# Minibinder design against a SatD family protein

The target was a SatD family protein from Pleomorphochaeta sp.

Target sequence: MNLNENLIAIIGDIVDSKKIPIDKRNLYQNKLKEVLSQINKRYEEEICSNFIITLGDEFQGVIKNSINLFSIIEKIEMAMDPIQLRFGIGVGPLLTQINREASIGADGPSYHRARKSIMILKNDKENIQNIYIETGNRLFNDELNAHLYWVCRTFNTWSKLQRKVVKYKIDNVDITQKEIASDLSIDQSLVSRTLKASLYLNYTSSKKAICTLIEKIRGNKCWIR

Starting minibinder sequence: METISEVYQEMLDYLKKKGLSPEEIHAVMVKIAKTVVDIIVTNDDITEDEVVEILLKILKELK

All structures and binding outcomes here are computed predictions, untested by experiment.

## Round 1: Lys34Arg

Lys34Arg made the design a poorer predicted binder. Lys34, in the binder's second helix, had only grazed the target's His147, Ser205 and Ala209, and the variant could not be placed reliably on the target. Arginine keeps the positive charge, so its broader tip may have been the difficulty.

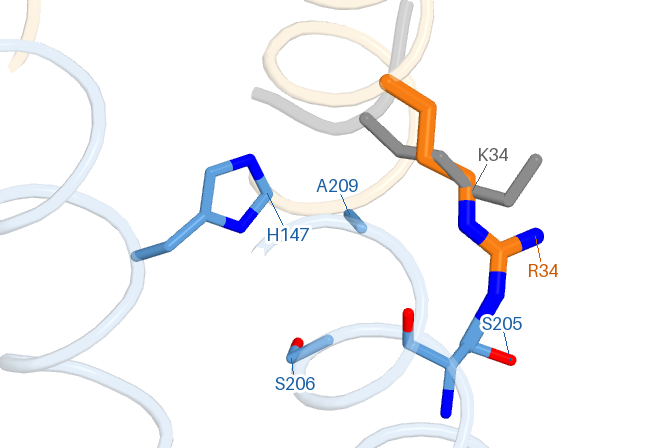
Lys34Arg near target His147, Ser205 and Ala209, with the old side chain in gray, the new one in orange and target residues in blue. Dashes in these pictures mark polar contacts in a single prediction; some don't hold up in repeat predictions, and the text doesn't count them.

## Round 2: Val30Asn

Val30Asn gave a poorer predicted binder than the working design, still the starting sequence. The valine, in helix 2, had rested against the target's Trp150, whereas the variant found no dependable pose. A polar amide was probably a weak substitute for a hydrophobic group beside an indole ring.

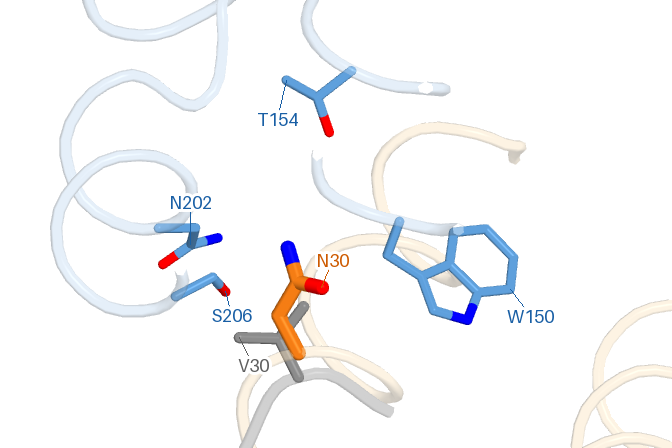
Val30Asn with target Trp150, Thr154, Asn202 and Ser206.

## Round 3: Leu62Lys

With Leu62Lys, the design was a poorer predicted binder. Leu62 lay near the end of helix 3 and had no lasting contact with the target, yet the modelled complex became uncertain. The interface contacts do not explain this result.

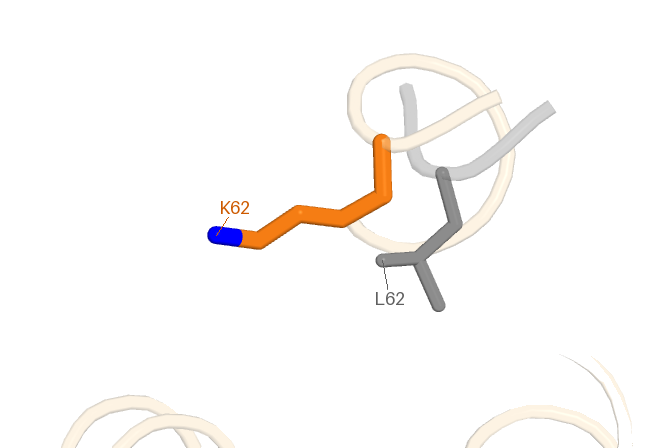
Leu62Lys, with no target residue near enough to be shown.

## Round 4: Val41Met

A poorer predicted binder came from Val41Met. Late in helix 2, Val41 had nestled against the target's Thr212, Leu213 and Lys216 and shared a backbone hydrogen bond with that lysine. The variant had no well-defined placement. Methionine is also hydrophobic, but may have been too long for a site that suited compact valine.

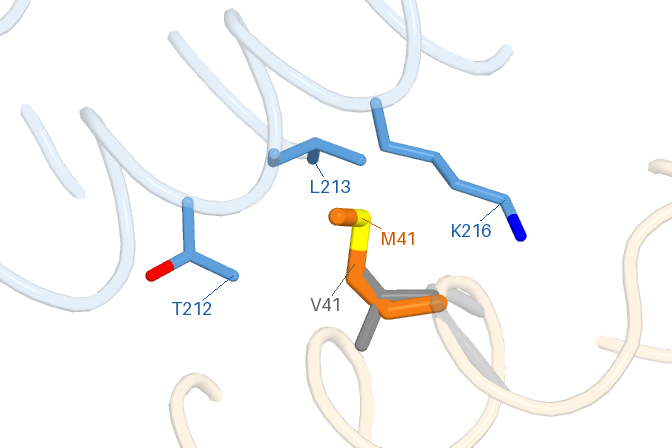
Val41Met overlaid on the earlier pose, with target Thr212, Leu213 and Lys216.

## Round 5: Asp44Tyr

Asp44Tyr produced a poorer predicted binder. From the loop between helices 2 and 3, Asp44 had formed a salt bridge with the target's Lys216. Neutral tyrosine cannot supply that pairing, which may be why the variant did not dock convincingly.

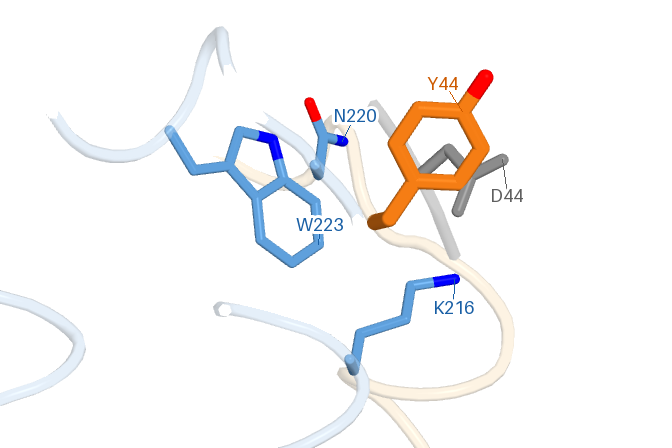
Asp44Tyr overlaid on the earlier pose, with target Lys216, Asn220 and Trp223.

## Round 6: Asp44Gly

The Asp44Gly variant was a poorer predicted binder than the working design. Glycine removed the loop side chain that had paired with the target's Lys216, and no trustworthy pose emerged. Since a large and a tiny replacement both fell short, the lost negative charge seemed a likelier cause than size.

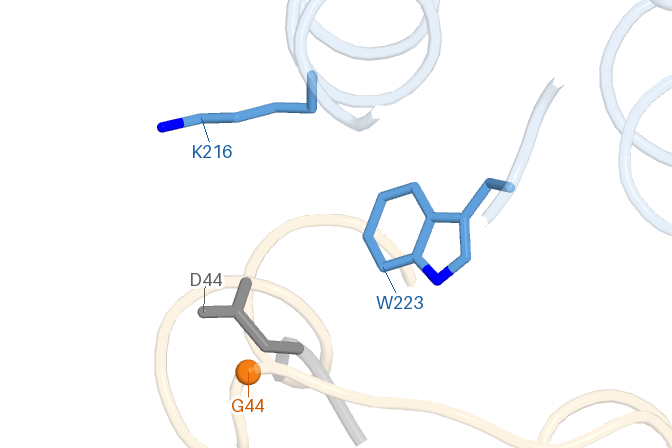
Asp44Gly with target Lys216 and Trp223.

## Round 7: Ser5Asn

Changing Ser5 to asparagine yielded a poorer predicted binder. The serine, early in helix 1, had hydrogen-bonded to the target's Asp142, while the variant's position was left unresolved. Asparagine can also donate hydrogen bonds, but it is larger and a weak helix former, and either trait might have counted against it.

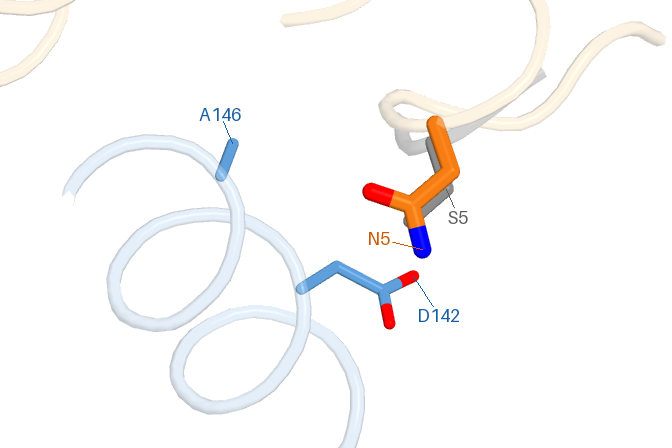
Ser5Asn with target Asp142 and Ala146.

## Round 8: Glu48Arg

Glu48Arg left the design a poorer predicted binder. In helix 3, Glu48 had made a salt bridge with the target's Arg138 and lain against its Leu139, though close to the like charge of its Asp142. The variant lacked a reliable pose. Reversing the charge could have eased that repulsion, but presumably cost more by breaking the salt bridge and setting two arginines together.

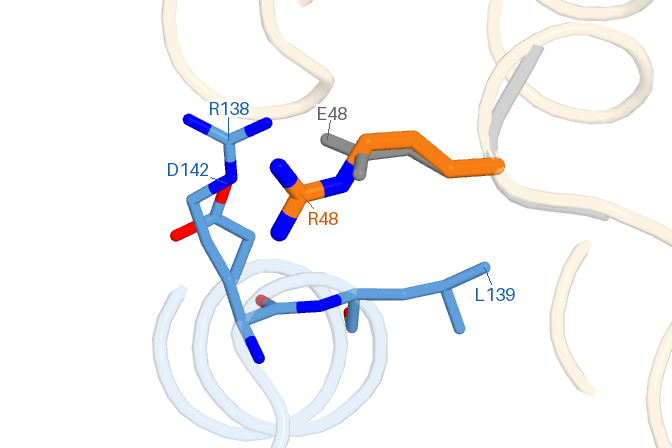
Glu48Arg overlaid on the earlier pose, with target Arg138, Leu139 and Asp142.

## Round 9: Leu12Met

Leu12Met resulted in a poorer predicted binder. Leu12 had reached from helix 1 to the target's Trp150, and with methionine the arrangement of the two chains became doubtful. Both residues are hydrophobic, so leucine's branched, less flexible shape may have fitted the ring better.

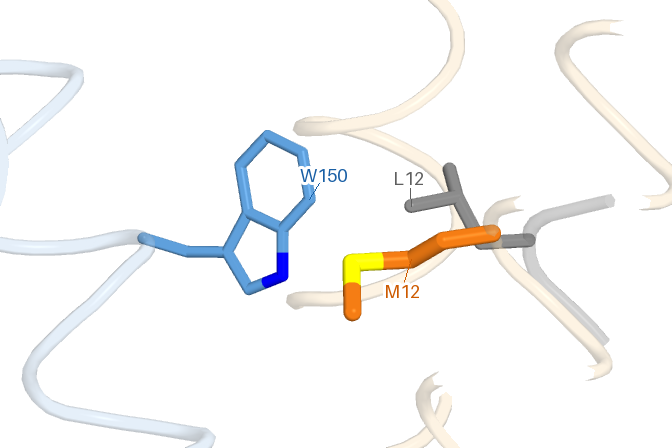
Leu12Met beside target Trp150.

## Round 10: Ile40Val

The design carrying Ile40Val was a poorer predicted binder. Ile40, in helix 2, had leaned on the target's Glu143, and the variant settled into no clear binding mode. Valine is one carbon smaller and perhaps left a gap in the packing.

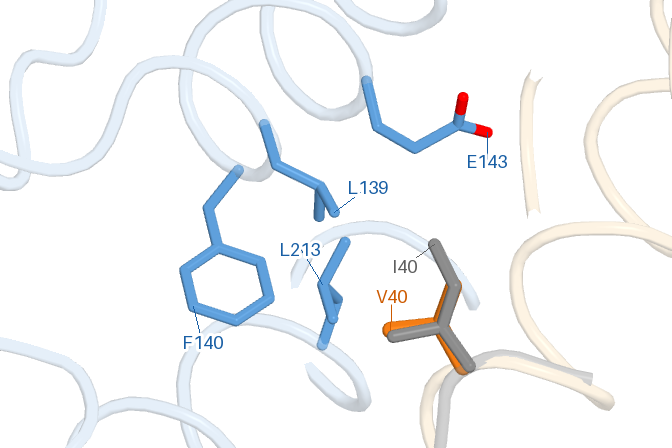
Ile40Val overlaid on the earlier pose, with target Leu139, Phe140, Glu143 and Leu213.

## Round 11: Ser5Gly

Ser5Gly made for a poorer predicted binder, so the starting sequence remained the working design. The hydroxyl that had bonded to the target's Asp142 was gone, and the variant could not be positioned with confidence. Glycine offers no side chain for packing and, like asparagine, may have weakened helix 1.

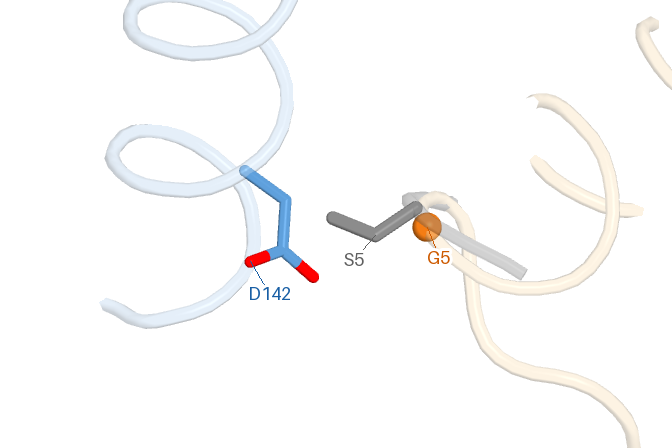
Ser5Gly overlaid on the earlier pose, beside target Asp142.

## Round 12: Glu23Arg

Glu23Arg gave a far better predicted binder and was carried into the working design. Glu23, early in helix 2, had made no persistent contact with the target, but Arg23 lay against the target's Leu199. Farther along the helix, the binder's Ala33 gained a backbone hydrogen bond with the target's His147. Arginine's long side chain plausibly extended the interface and helped seat the whole helix, although the contacts do not show whether the charge reversal mattered.

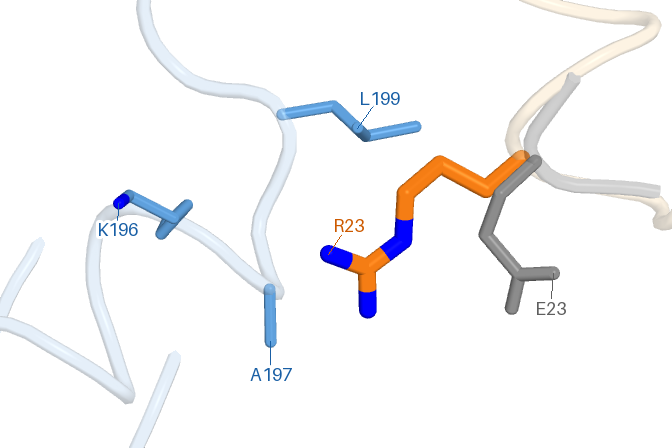
Glu23Arg with target Lys196, Ala197 and Leu199.

## Round 13: His26Leu

Adding His26Leu to the Arg23 design made it a far poorer predicted binder. His26, in helix 2, had touched the target's Trp150, Leu199 and Asn202 and hydrogen-bonded to its Thr154. The leucine variant had no credible pose. This partly polar site probably suited a flat, polar ring better than a branched hydrocarbon.

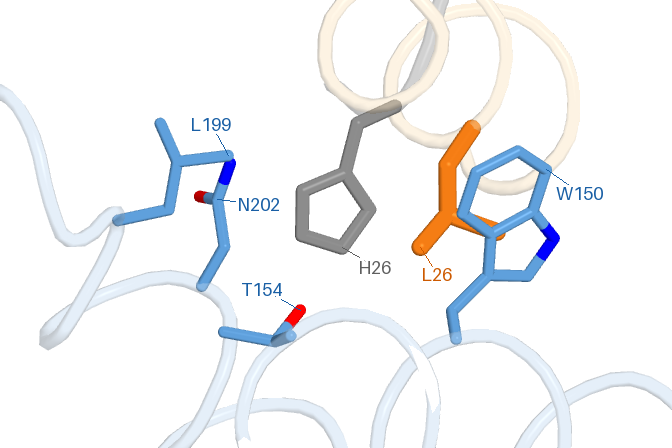
His26Leu overlaid on the earlier pose, with target Trp150, Thr154, Leu199 and Asn202.

## Round 14: His26Phe

His26Phe was a far poorer predicted binder than the working design. Phenylalanine kept an aromatic ring where histidine had met the target's Trp150, but could not hydrogen-bond to its Thr154, and the docking was unreliable. Together with the leucine result, this suggested that histidine's polarity or particular shape mattered more than hydrophobicity.

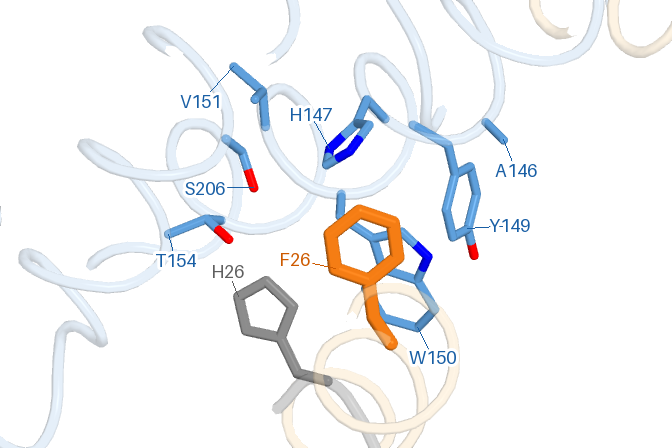
His26Phe overlaid on the earlier pose, with target residues including His147, Trp150 and Thr154.

## Round 15: Ser5Ala

Ser5Ala produced a better predicted binder and joined Arg23 in the working design. In place of serine's hydrogen bond to the target's Asp142, alanine sat against that residue and shared a backbone hydrogen bond with it. The hydroxyl was evidently dispensable. A small side chain that favors a helix would explain why alanine helped where asparagine and glycine had not, though those were tried before Arg23 was present.

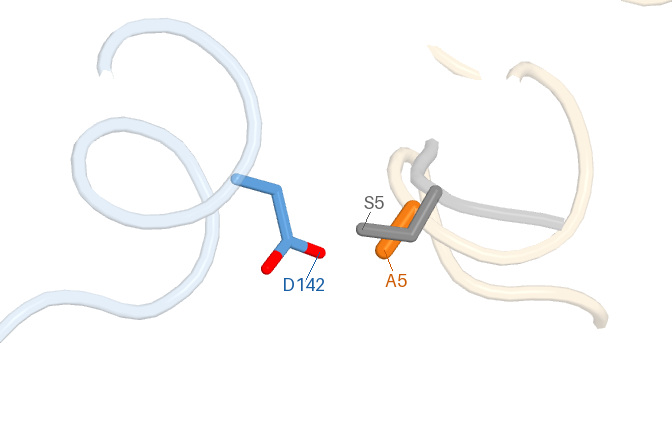
Ser5Ala beside target Asp142.

## Round 16: Glu48Asn

Glu48Asn turned the working design into a far poorer predicted binder and was dropped. The shorter, neutral side chain could not reproduce glutamate's salt bridge with the target's Arg138 and may have lost its contact with the target's Leu139. No secure pose was found. As with arginine, keeping the acid appeared to matter more than relieving repulsion from the target's Asp142.

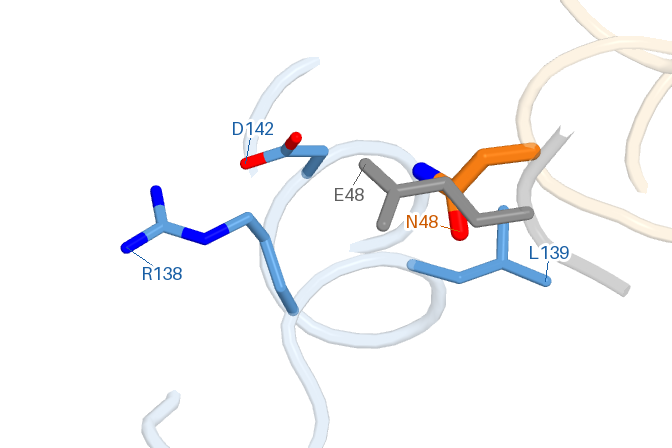
Glu48Asn with target Arg138, Leu139 and Asp142.

## The final design

The best design carried Ser5Ala and Glu23Arg. It was a far better predicted binder than the start, with a confidently modelled interface.

Final sequence: METIAEVYQEMLDYLKKKGLSPREIHAVMVKIAKTVVDIIVTNDDITEDEVVEILLKILKELK

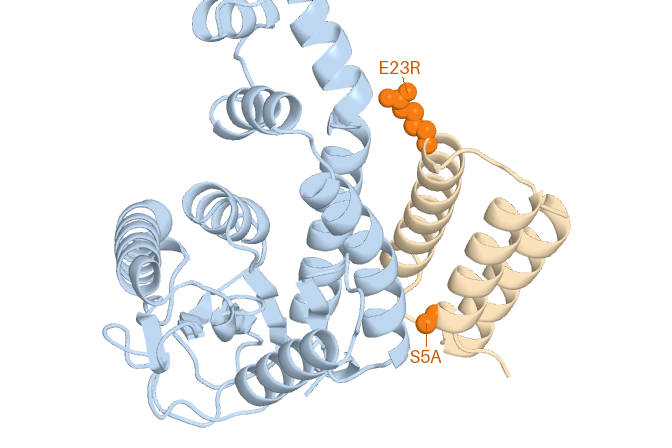
The final complex, with the target in pale blue, the binder in pale orange and the side chains changed from the start as orange spheres.

## What the predictions favor

The predictions favored hydrophobic cover for the target's Trp150, supplied by the binder's Leu12, Ile25, Met29 and Val30. Beside them, binder position 26 did best as histidine, although its hydrogen bond to the target's Thr154 was absent from the final model. Arginine at binder position 23, reaching the target's Leu199, brought the largest predicted gain.

Farther along, the binder's Tyr8 hydrogen-bonded to the target's Glu143, with binder Val36, Val37 and Ile40 packed around that glutamate. Binder Ala33 and Lys34 engaged the target's His147, and the lysine also bonded to the target's Ser205. Compact valine was preferred at binder position 41, against target Leu213 and Lys216, and small, helix-forming alanine at position 5, against target Asp142. Acids were favored at binder positions 44 and 48, pairing with the target's Lys216 and Arg138 respectively.

The predictions argued against removing either acid, making binder position 26 purely hydrophobic, or putting a polar amide at position 30. Even conservative swaps at binder positions 12, 34, 40 and 41 lowered predicted binding, as did lysine at position 62, away from the interface.